Researcher: The target is the Glycan binding protein Y3-like domain-containing protein from Monilinia vaccinii-corymbosi.

Target sequence: MKLFNLSIFTVLSLTSSTAHADCFTTGYVGVPSLAYNQIEKICGEDLAGNLAINLSKGKCLPLQSFHYDFTIYNLKKGQNSLSVGDCVAYMKKQIACSRGGDTSYSNIGWRFVADPNAGDCLH

Starting minibinder: VPLNLPPRFSGDIELLEGFTLREAARRAAAQFLRDELNLNPSDYTVEARRERIRGVDYYYYRYRSRDGRIVEFRVRVTRRRDGRDRNLVRYVVQ

Backbone model:
């Protein structure tokens, strides 16, 4: 006897929306693990919170022989508030791109950029 | 803080592939912090706003340290070419 109909593993097209990050196709190849270790602190201390219309906020993270430039942009036509949790989650999507990423999320009114570059925070 | 500032800091940055006017302005701002103000840009969070007035881009920066120091200034940028057909950005910190 048996009849269990486990009827359908419909494999939904949950093909990964890794396109939720618009990855840079050129530029310095970063090291995501080094940025992951720091992004919660950077979001909590530097980036999250309220941002007025037309503003952006940035923080440079110096690493051994290179750096990451992290930037958020308020896309709303007024003040916008970014939680630490959202800052971490969305910025991690950019960090996961090997050369960094630059993605606008119109549904929440934020654009996130993670951009690894050679040298220190000046160059 | 109003722009009652020390002498102007200016120069040219060559636009290499992948760089924009905004990136040139940010580099000029960081260079100004280090070279003229003797401050380390990595100690600061930077807020920025762009305004285009009569075809000229202005970038307003506010640098804030974690201990609450604030440095504010504006960078004006314009595109130009030199006689060797290089793409340059003239920047002026104000």
């Amino acid at each position: 006897m048996k009849l269990f109909n486990l009827s359908i593993f419909t494999v939904l097209s949950l093909t990964s929306s890794t396109a939720h990050a618009d990855c840079f196709t050129t530029g310095y190849v970063g090291v995501p693990s080094l940025a992951y270790n720091q992004i919660e602190k950077i979001c909590g201390e530097d980036l999250a919170g309220n941002l007025a219309i037309n503003l952006s906020k940035g923080k440079c993270l110096p690493l051994q022989s290179f750096h990451y430039d992290f930037t958020i942009y308020n896309l709303k036509k007024g003040q916008n508030s970014l939680s630490v949790g959202d800052c971490v989650a969305y910025m991690k999507k950019q960090i996961a791109c090997s050369r960094g990423g630059d993605t606008s999320y119109s549904n929440i009114g934020w654009r996130f950029v993670a951009d690894p570059n050679a040298g220190d925070c000046l160059h | 803080v109003p722009l009652n500032l020390p002498p102007r800091f200016s120069g040219d940055i060559e636009l290499l592939e992948g760089f924009t006017l905004r990136e040139a302005a940010r580099r000029a701002a960081a260079q100004f912090l280090r070279d003229e103000l003797n401050l380390n840009p990595s100690d600061y969070t930077v807020e920025a706003r762009r305004e285009r007035i009569r075809g000229v881009d202005y970038y307003y920066y506010r640098y804030r340290s974690r201990d609450g120091r604030i440095v504010e200034f504006r960078v004006r940028v314009t595109r130009r070419r030199d006689g060797r057909d290089r793409n340059l950005v003239r920047y002026v910190v104000q």

Modeller: All structures and binding changes here are predictions, not measurements.

Researcher: Binder Y44 sits in a loop and hydrogen-bonds through its backbone to target K59. What does Y44E do?

Modeller: It is computed to be strongly unfavorable, and no reliable complex emerges. A backbone bond doesn't explain this, since glutamate could make it too. The ring may help hold the binder's loop in shape.

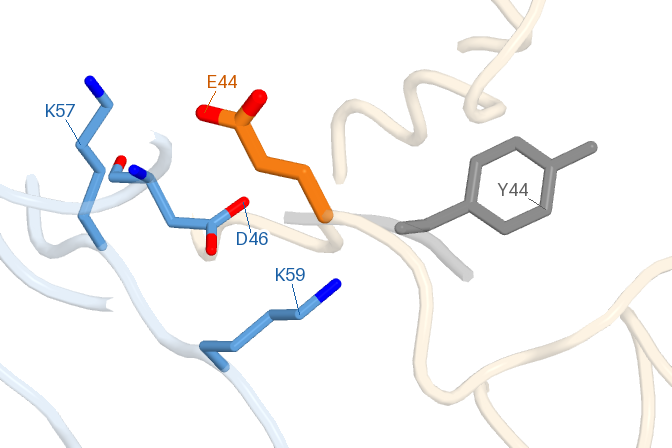
Binder Y44E overlaid on the earlier pose near target D46, K57 and K59, with the old side chain gray, the new one orange and target residues blue. Dashes in these pictures mark polar contacts in a single prediction; some don't hold up in repeat predictions, and the text doesn't count them.

Researcher: Binder loop residue R66 forms salt bridges with target E45 and D46, but also lies near target K41 and K59. What about R66E?

Modeller: The mutation is computed to be about neutral, so the parent sequence stays. The glutamate loses the salt bridges and sits near the like-charged target E45. With both charges on this patch, attraction and repulsion may roughly cancel for either residue.

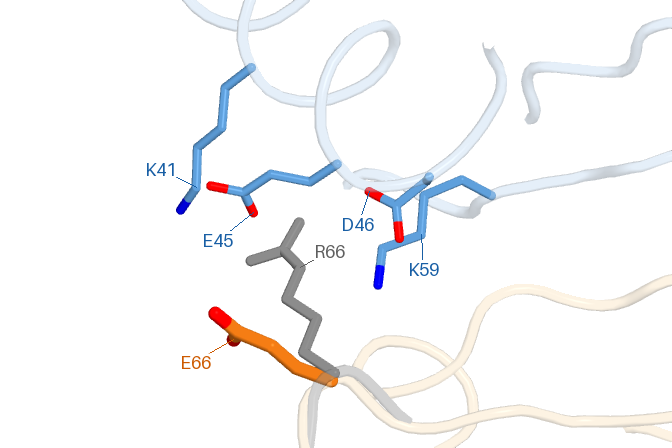
Binder R66E with target K41, E45, D46 and K59.

Researcher: Consider R22Q+T45I+R66I. Besides R66, this replaces R22, in the binder's first helix, which rests against target Y73 near R111, and T45, in its second strand, which hydrogen-bonds to target D46 and touches K57.

Modeller: That variant is computed to be highly unfavorable, with no dependable docking. Isoleucine cannot make the threonine's side-chain hydrogen bond, which may matter, but the mutations can't be judged separately.

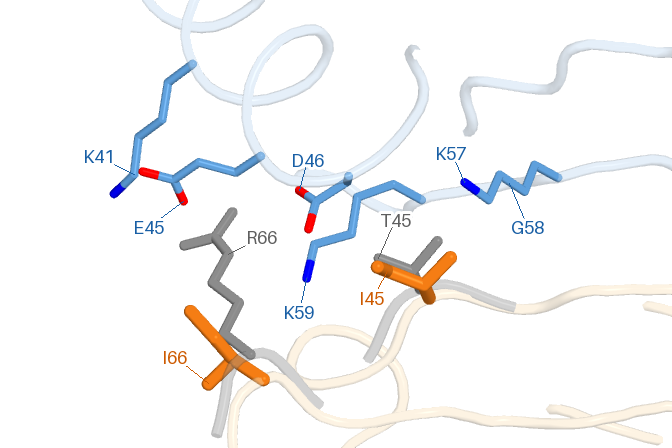
Binder T45I and R66I near target K41, E45, D46, K57, G58 and K59.

Researcher: And R27A+A30G+R49K? In the binder's helix, R27 grazes target L122 and H123, and A30 grazes C121 and L122. Binder strand residue R49 lies against target L55.

Modeller: Together they are computed to be very unfavorable, and the binder's placement becomes uncertain. Alanine and glycine offer less surface to the target's tail, and glycine tends to weaken helices, though no single cause is isolated.

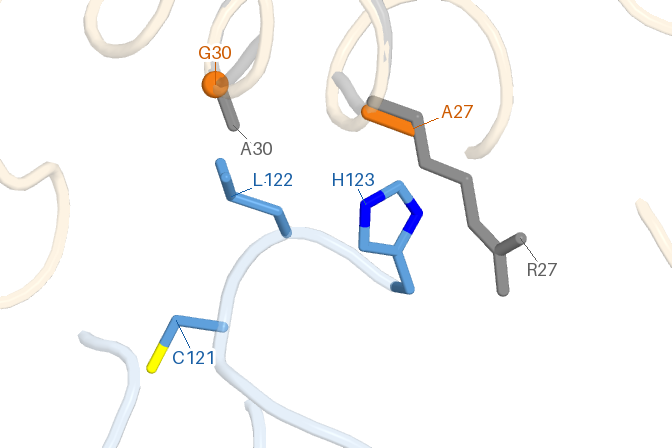
Binder R27A and A30G overlaid on the earlier pose beside target C121, L122 and H123.

Researcher: Binder E47, on the same strand, leans against target K57. How does E47V fare?

Modeller: It is computed to be favorable and joins the parent sequence. Valine touches both L55 and K57 of the target, while binder R66 loses its close packing with target E45. A branched, nonpolar side chain suits a strand and probably fits well between the leucine and the lysine's hydrocarbon stem.

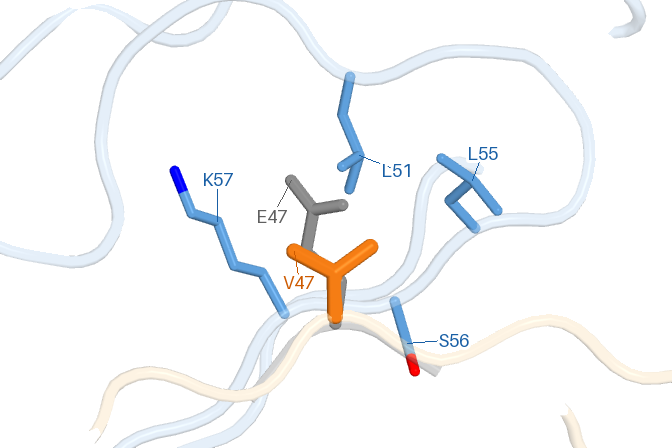
Binder E47V with target L51, L55, S56 and K57.

Researcher: What happens with R22E, where the binder's arginine rests against target Y73?

Modeller: This reversal of charge is computed to be favorable, so it is carried forward. Glutamate stays against the ring and adds a hydrogen bond to Y73, although binder R26 loses its salt bridge with target D69. The likely benefit is a good acceptor for the tyrosine hydroxyl.

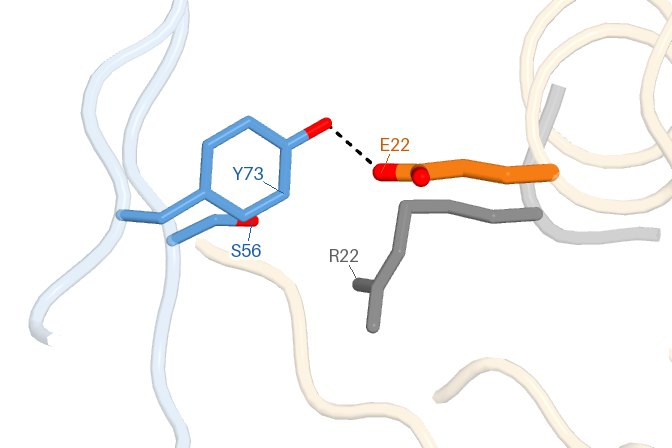
Binder R22E with target S56 and Y73.

Researcher: Take E23Q+R34V+A48Y. In the binder's helix, E23 is near the like-charged target D115, and R34 pairs with target D120 and touches L122. Binder A48 makes a backbone-to-backbone bond with target S56.

Modeller: The combination is computed to be favorable, and all three enter the parent sequence. Q23 hydrogen-bonds to target D115, replacing a likely repulsion. V34 gives up the salt bridge but still meets target L122. Y48 keeps the backbone bond, lies across target S56 and T71, and hydrogen-bonds to Y73. How the gain divides among them is unknown.

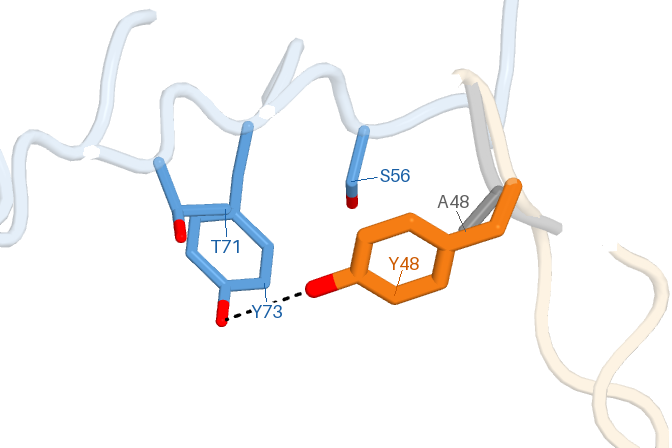
Binder A48Y with target S56, T71 and Y73.

Researcher: Binder V47 now sits against target L55 and K57. What is the effect of V47N?

Modeller: Asparagine is computed to be strongly unfavorable, leaving no trustworthy pose. It is close to valine in size, but polar and less suited to strands than either valine or glutamate. It may disturb both the nonpolar contact and the strand's pairing with the target.

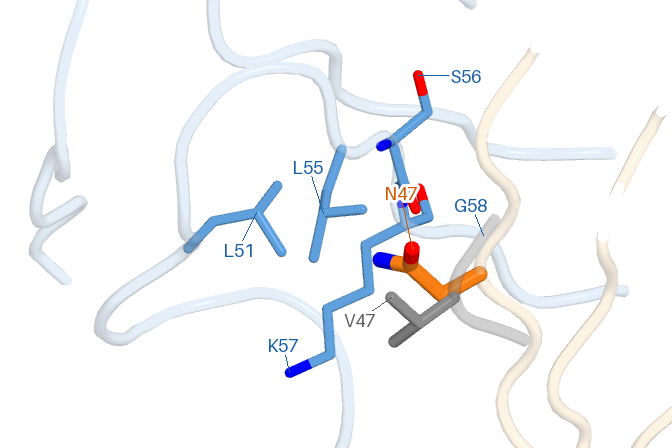
Binder V47N overlaid on the earlier pose near target L51, L55, S56, K57 and G58.

Researcher: How about A30N, at a binder alanine that only brushes target C121?

Modeller: It is computed to make little difference and isn't kept. Asparagine hydrogen-bonds to the backbone of target C121 and touches L122. However, the bonds from binder R26 to target T71 and binder Y48 to target Y73 disappear, and binder R66 approaches the like-charged target K41. The gains and losses plausibly offset each other.

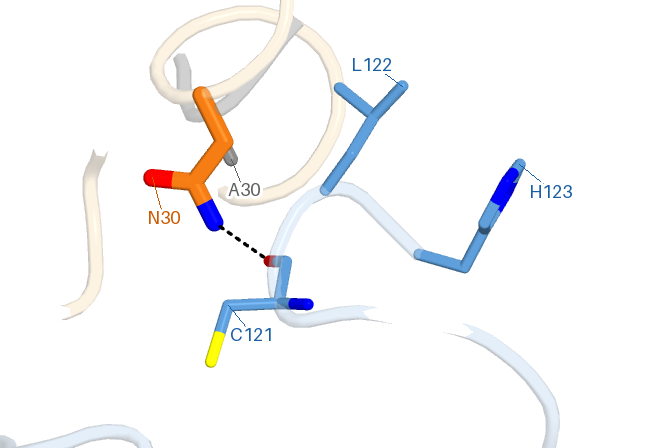
Binder A30N with target C121, L122 and H123.

Researcher: Binder Y48 covers target S56 and T71 and bonds to Y73. What does Y48N give?

Modeller: A change computed to be highly unfavorable. The backbone bond to target S56 survives, but the side-chain contacts vanish, as does binder R26's bond to target T71. Asparagine is probably too small to cover this surface and reach Y73.

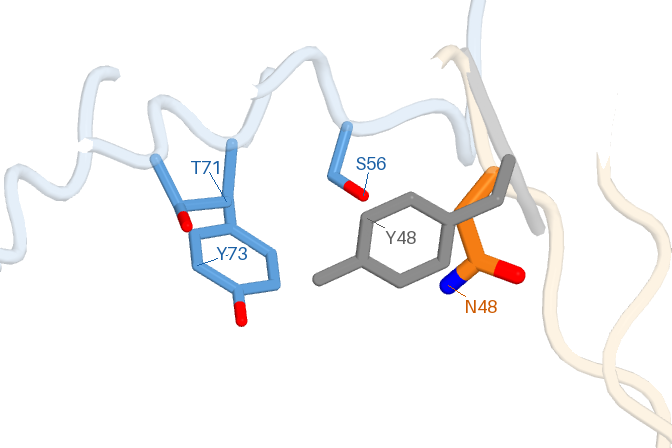
Binder Y48N with target S56, T71 and Y73.

Researcher: Suppose that tyrosine changes within P41I+Y48H+R49T. Binder loop residue P41 touches target C121 and L122, and binder R49 touches target L55.

Modeller: The set is computed to be very unfavorable. I41 keeps the proline's contacts, and T49 keeps target L55 while bonding to the backbone of target N54. H48 retains the backbone bond and touches target S56 and Y73, but loses T71 and the hydrogen bond to Y73. Binder S42 also slips off target C121. Losing the tyrosine or the rigid proline could contribute, but neither is isolated here.

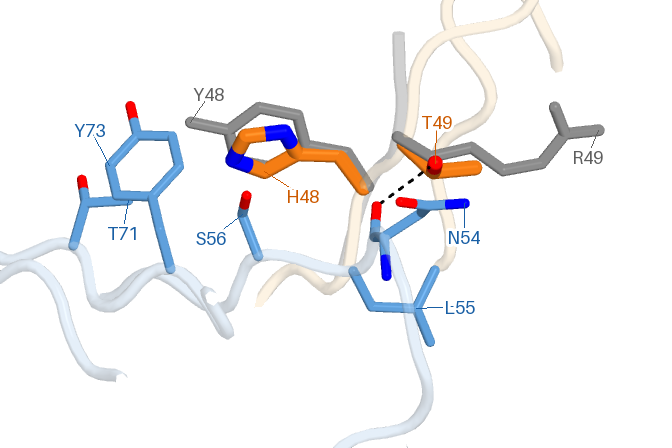
Binder Y48H and R49T with target N54, L55, S56, T71 and Y73.

Researcher: Binder R27 lies against H123, the target's terminal residue. What about R27F?

Modeller: Phenylalanine is computed to be strongly unfavorable, and the complex is no longer placed with confidence. The arginine's modest contact doesn't account for so large a loss. Its flexibility or charge may suit the end of the target chain better than a rigid ring does.

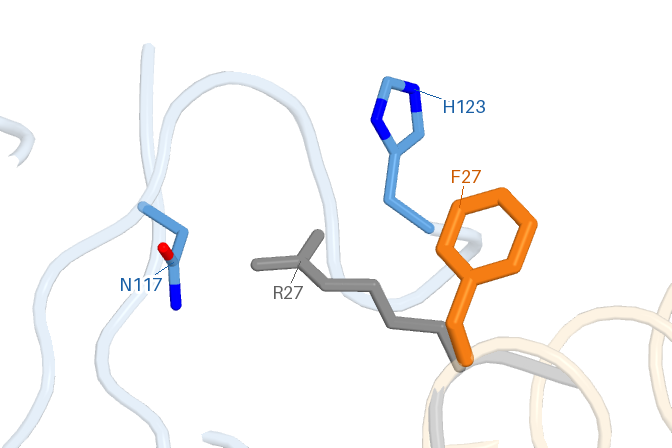
Binder R27F overlaid on the earlier pose near target N117 and H123.

Researcher: In the parent sequence, binder R66 has a salt bridge to target E45. How does R66F compare?

Modeller: It is computed to be highly unfavorable. The binder docks differently, and the phenylalanine has no lasting target contact. Since glutamate is tolerated in the starting design, the lost salt bridge is an incomplete explanation. This loop position may simply prefer a flexible, charged side chain.

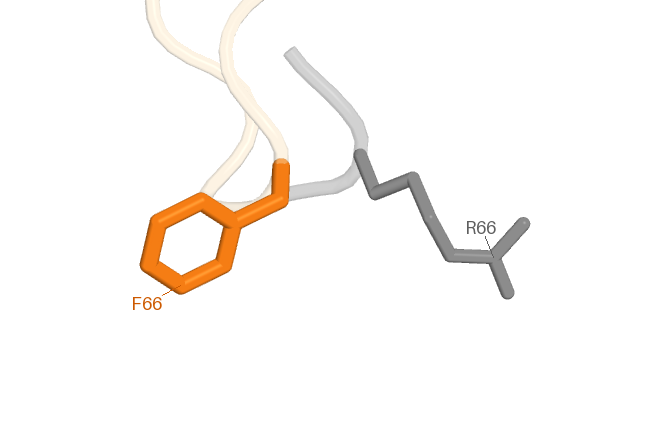
Binder R66F, with the old binder overlaid on the new pose and no target residue close enough to draw.

Researcher: And Y48L, replacing the binder tyrosine that meets target S56, T71 and Y73?

Modeller: That is computed to be very unfavorable. The pose changes, and leucine makes no consistent contact with the target. Nonpolar bulk alone seems insufficient. Read alongside asparagine, this suggests that the site prefers a flat ring with a hydroxyl at its tip.

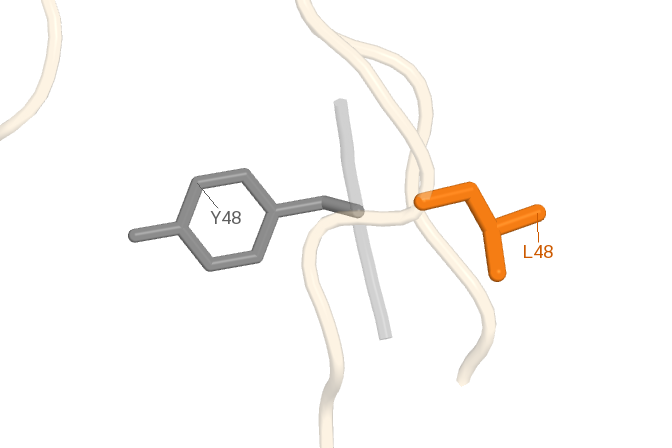
Binder Y48L, with the old binder overlaid on the new pose and no target residue within drawing range.

Researcher: What does R27E do to the binder position beside target H123?

Modeller: It is computed to be strongly unfavorable. The binder adopts another pose, with the glutamate against target L55. An acid might be repelled by the target's terminal carboxylate. A need for positive charge would also fit the phenylalanine result, though the contacts don't establish it.

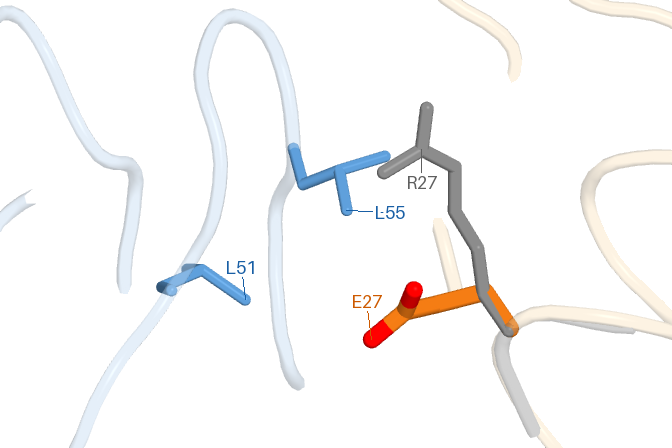
Binder R27E near target L51 and L55, with the old binder overlaid on the new pose.

Researcher: Consider R26K+V47K+R66H. Binder R26 hydrogen-bonds to target T71, V47 touches target L55 and K57, and R66 pairs with target E45.

Modeller: This variant is computed to be highly unfavorable, without a credible docked arrangement. Lysine at binder position 47 would put positive charge beside target K57, a plausible cost, but either arginine replacement could also be responsible.

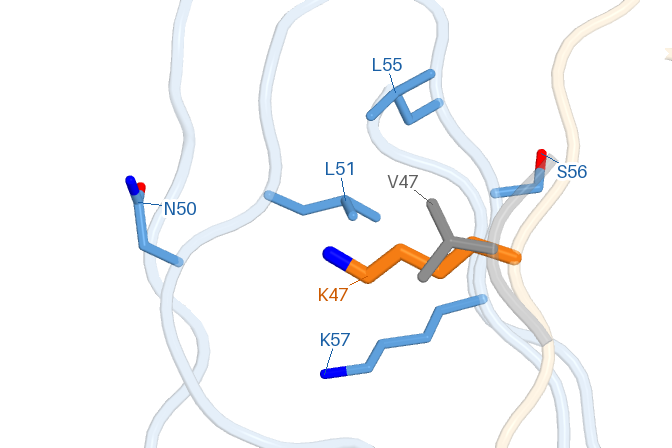
Binder V47K overlaid on the earlier pose near target N50, L51, L55, S56 and K57.

Researcher: How does E22L+R26Q+Y48N fare? Binder E22 and Y48 both hydrogen-bond to target Y73, and binder R26 bonds to target T71.

Modeller: The outcome is computed to be very unfavorable. L22 touches target Y73 without bonding to it, Q26 has no stable contact, and N48 holds target S56 only through backbone-mediated bonds. Binder E17 gains a backbone bond to target T26. Y48N is costly on its own and could account for the loss, so the other mutations remain hard to judge.

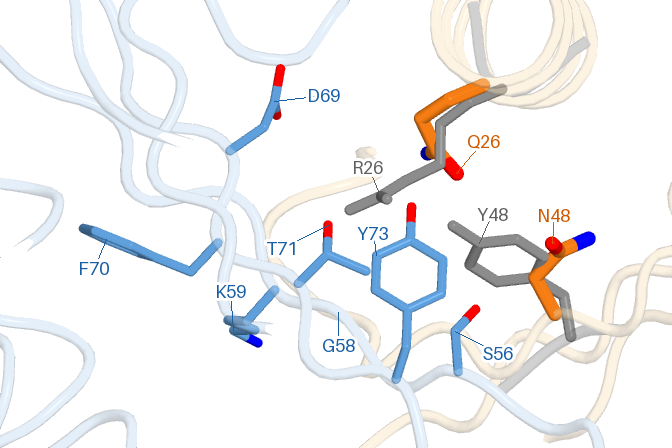
Binder Y48N and R26Q with target S56, G58, K59, D69, F70, T71 and Y73.

Researcher: Which design comes out best overall?

Modeller: The one carrying R22E+E23Q+R34V+E47V+A48Y. Its interface is confidently predicted, and its binding is computed to be much more favorable than that of the starting design.

Final sequence: VPLNLPPRFSGDIELLEGFTLEQAARRAAAQFLVDELNLNPSDYTVVYRRERIRGVDYYYYRYRSRDGRIVEFRVRVTRRRDGRDRNLVRYVVQ

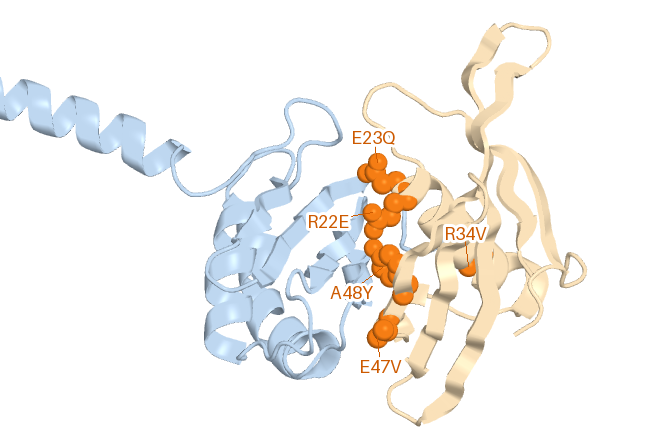
The final complex, with the target pale blue, the binder pale orange and side chains that differ from the start as orange spheres.

Researcher: What does this target want from a binder?

Modeller: The predictions favor a strand that pairs with the target's backbone, binder V46 with target G58 and binder Y48 with target S56. Position 47 suits a compact nonpolar side chain against target L55 and K57. Position 48 suits tyrosine, covering target S56 and T71 and bonding to Y73. Binder T45 and R49 flank these, meeting target D46 and L55 respectively.

On the binder's helix, they favor glutamate at 22 to bond with target Y73, and arginine at 27 beside target H123. Binder Q23 at target D115, R26 at T71 and V34 at L122 complete that face, though none is tested alone. In the loops, binder P41 and S42 meet the target's tail, while Y44 and a charged residue at 66 appear worth keeping.

The predictions argue against glutamate at binder positions 27 or 44, phenylalanine at 27 or 66, asparagine at 47, and asparagine or leucine at 48. As A30N suggests, an added hydrogen bond may bring no predicted gain when others are lost elsewhere.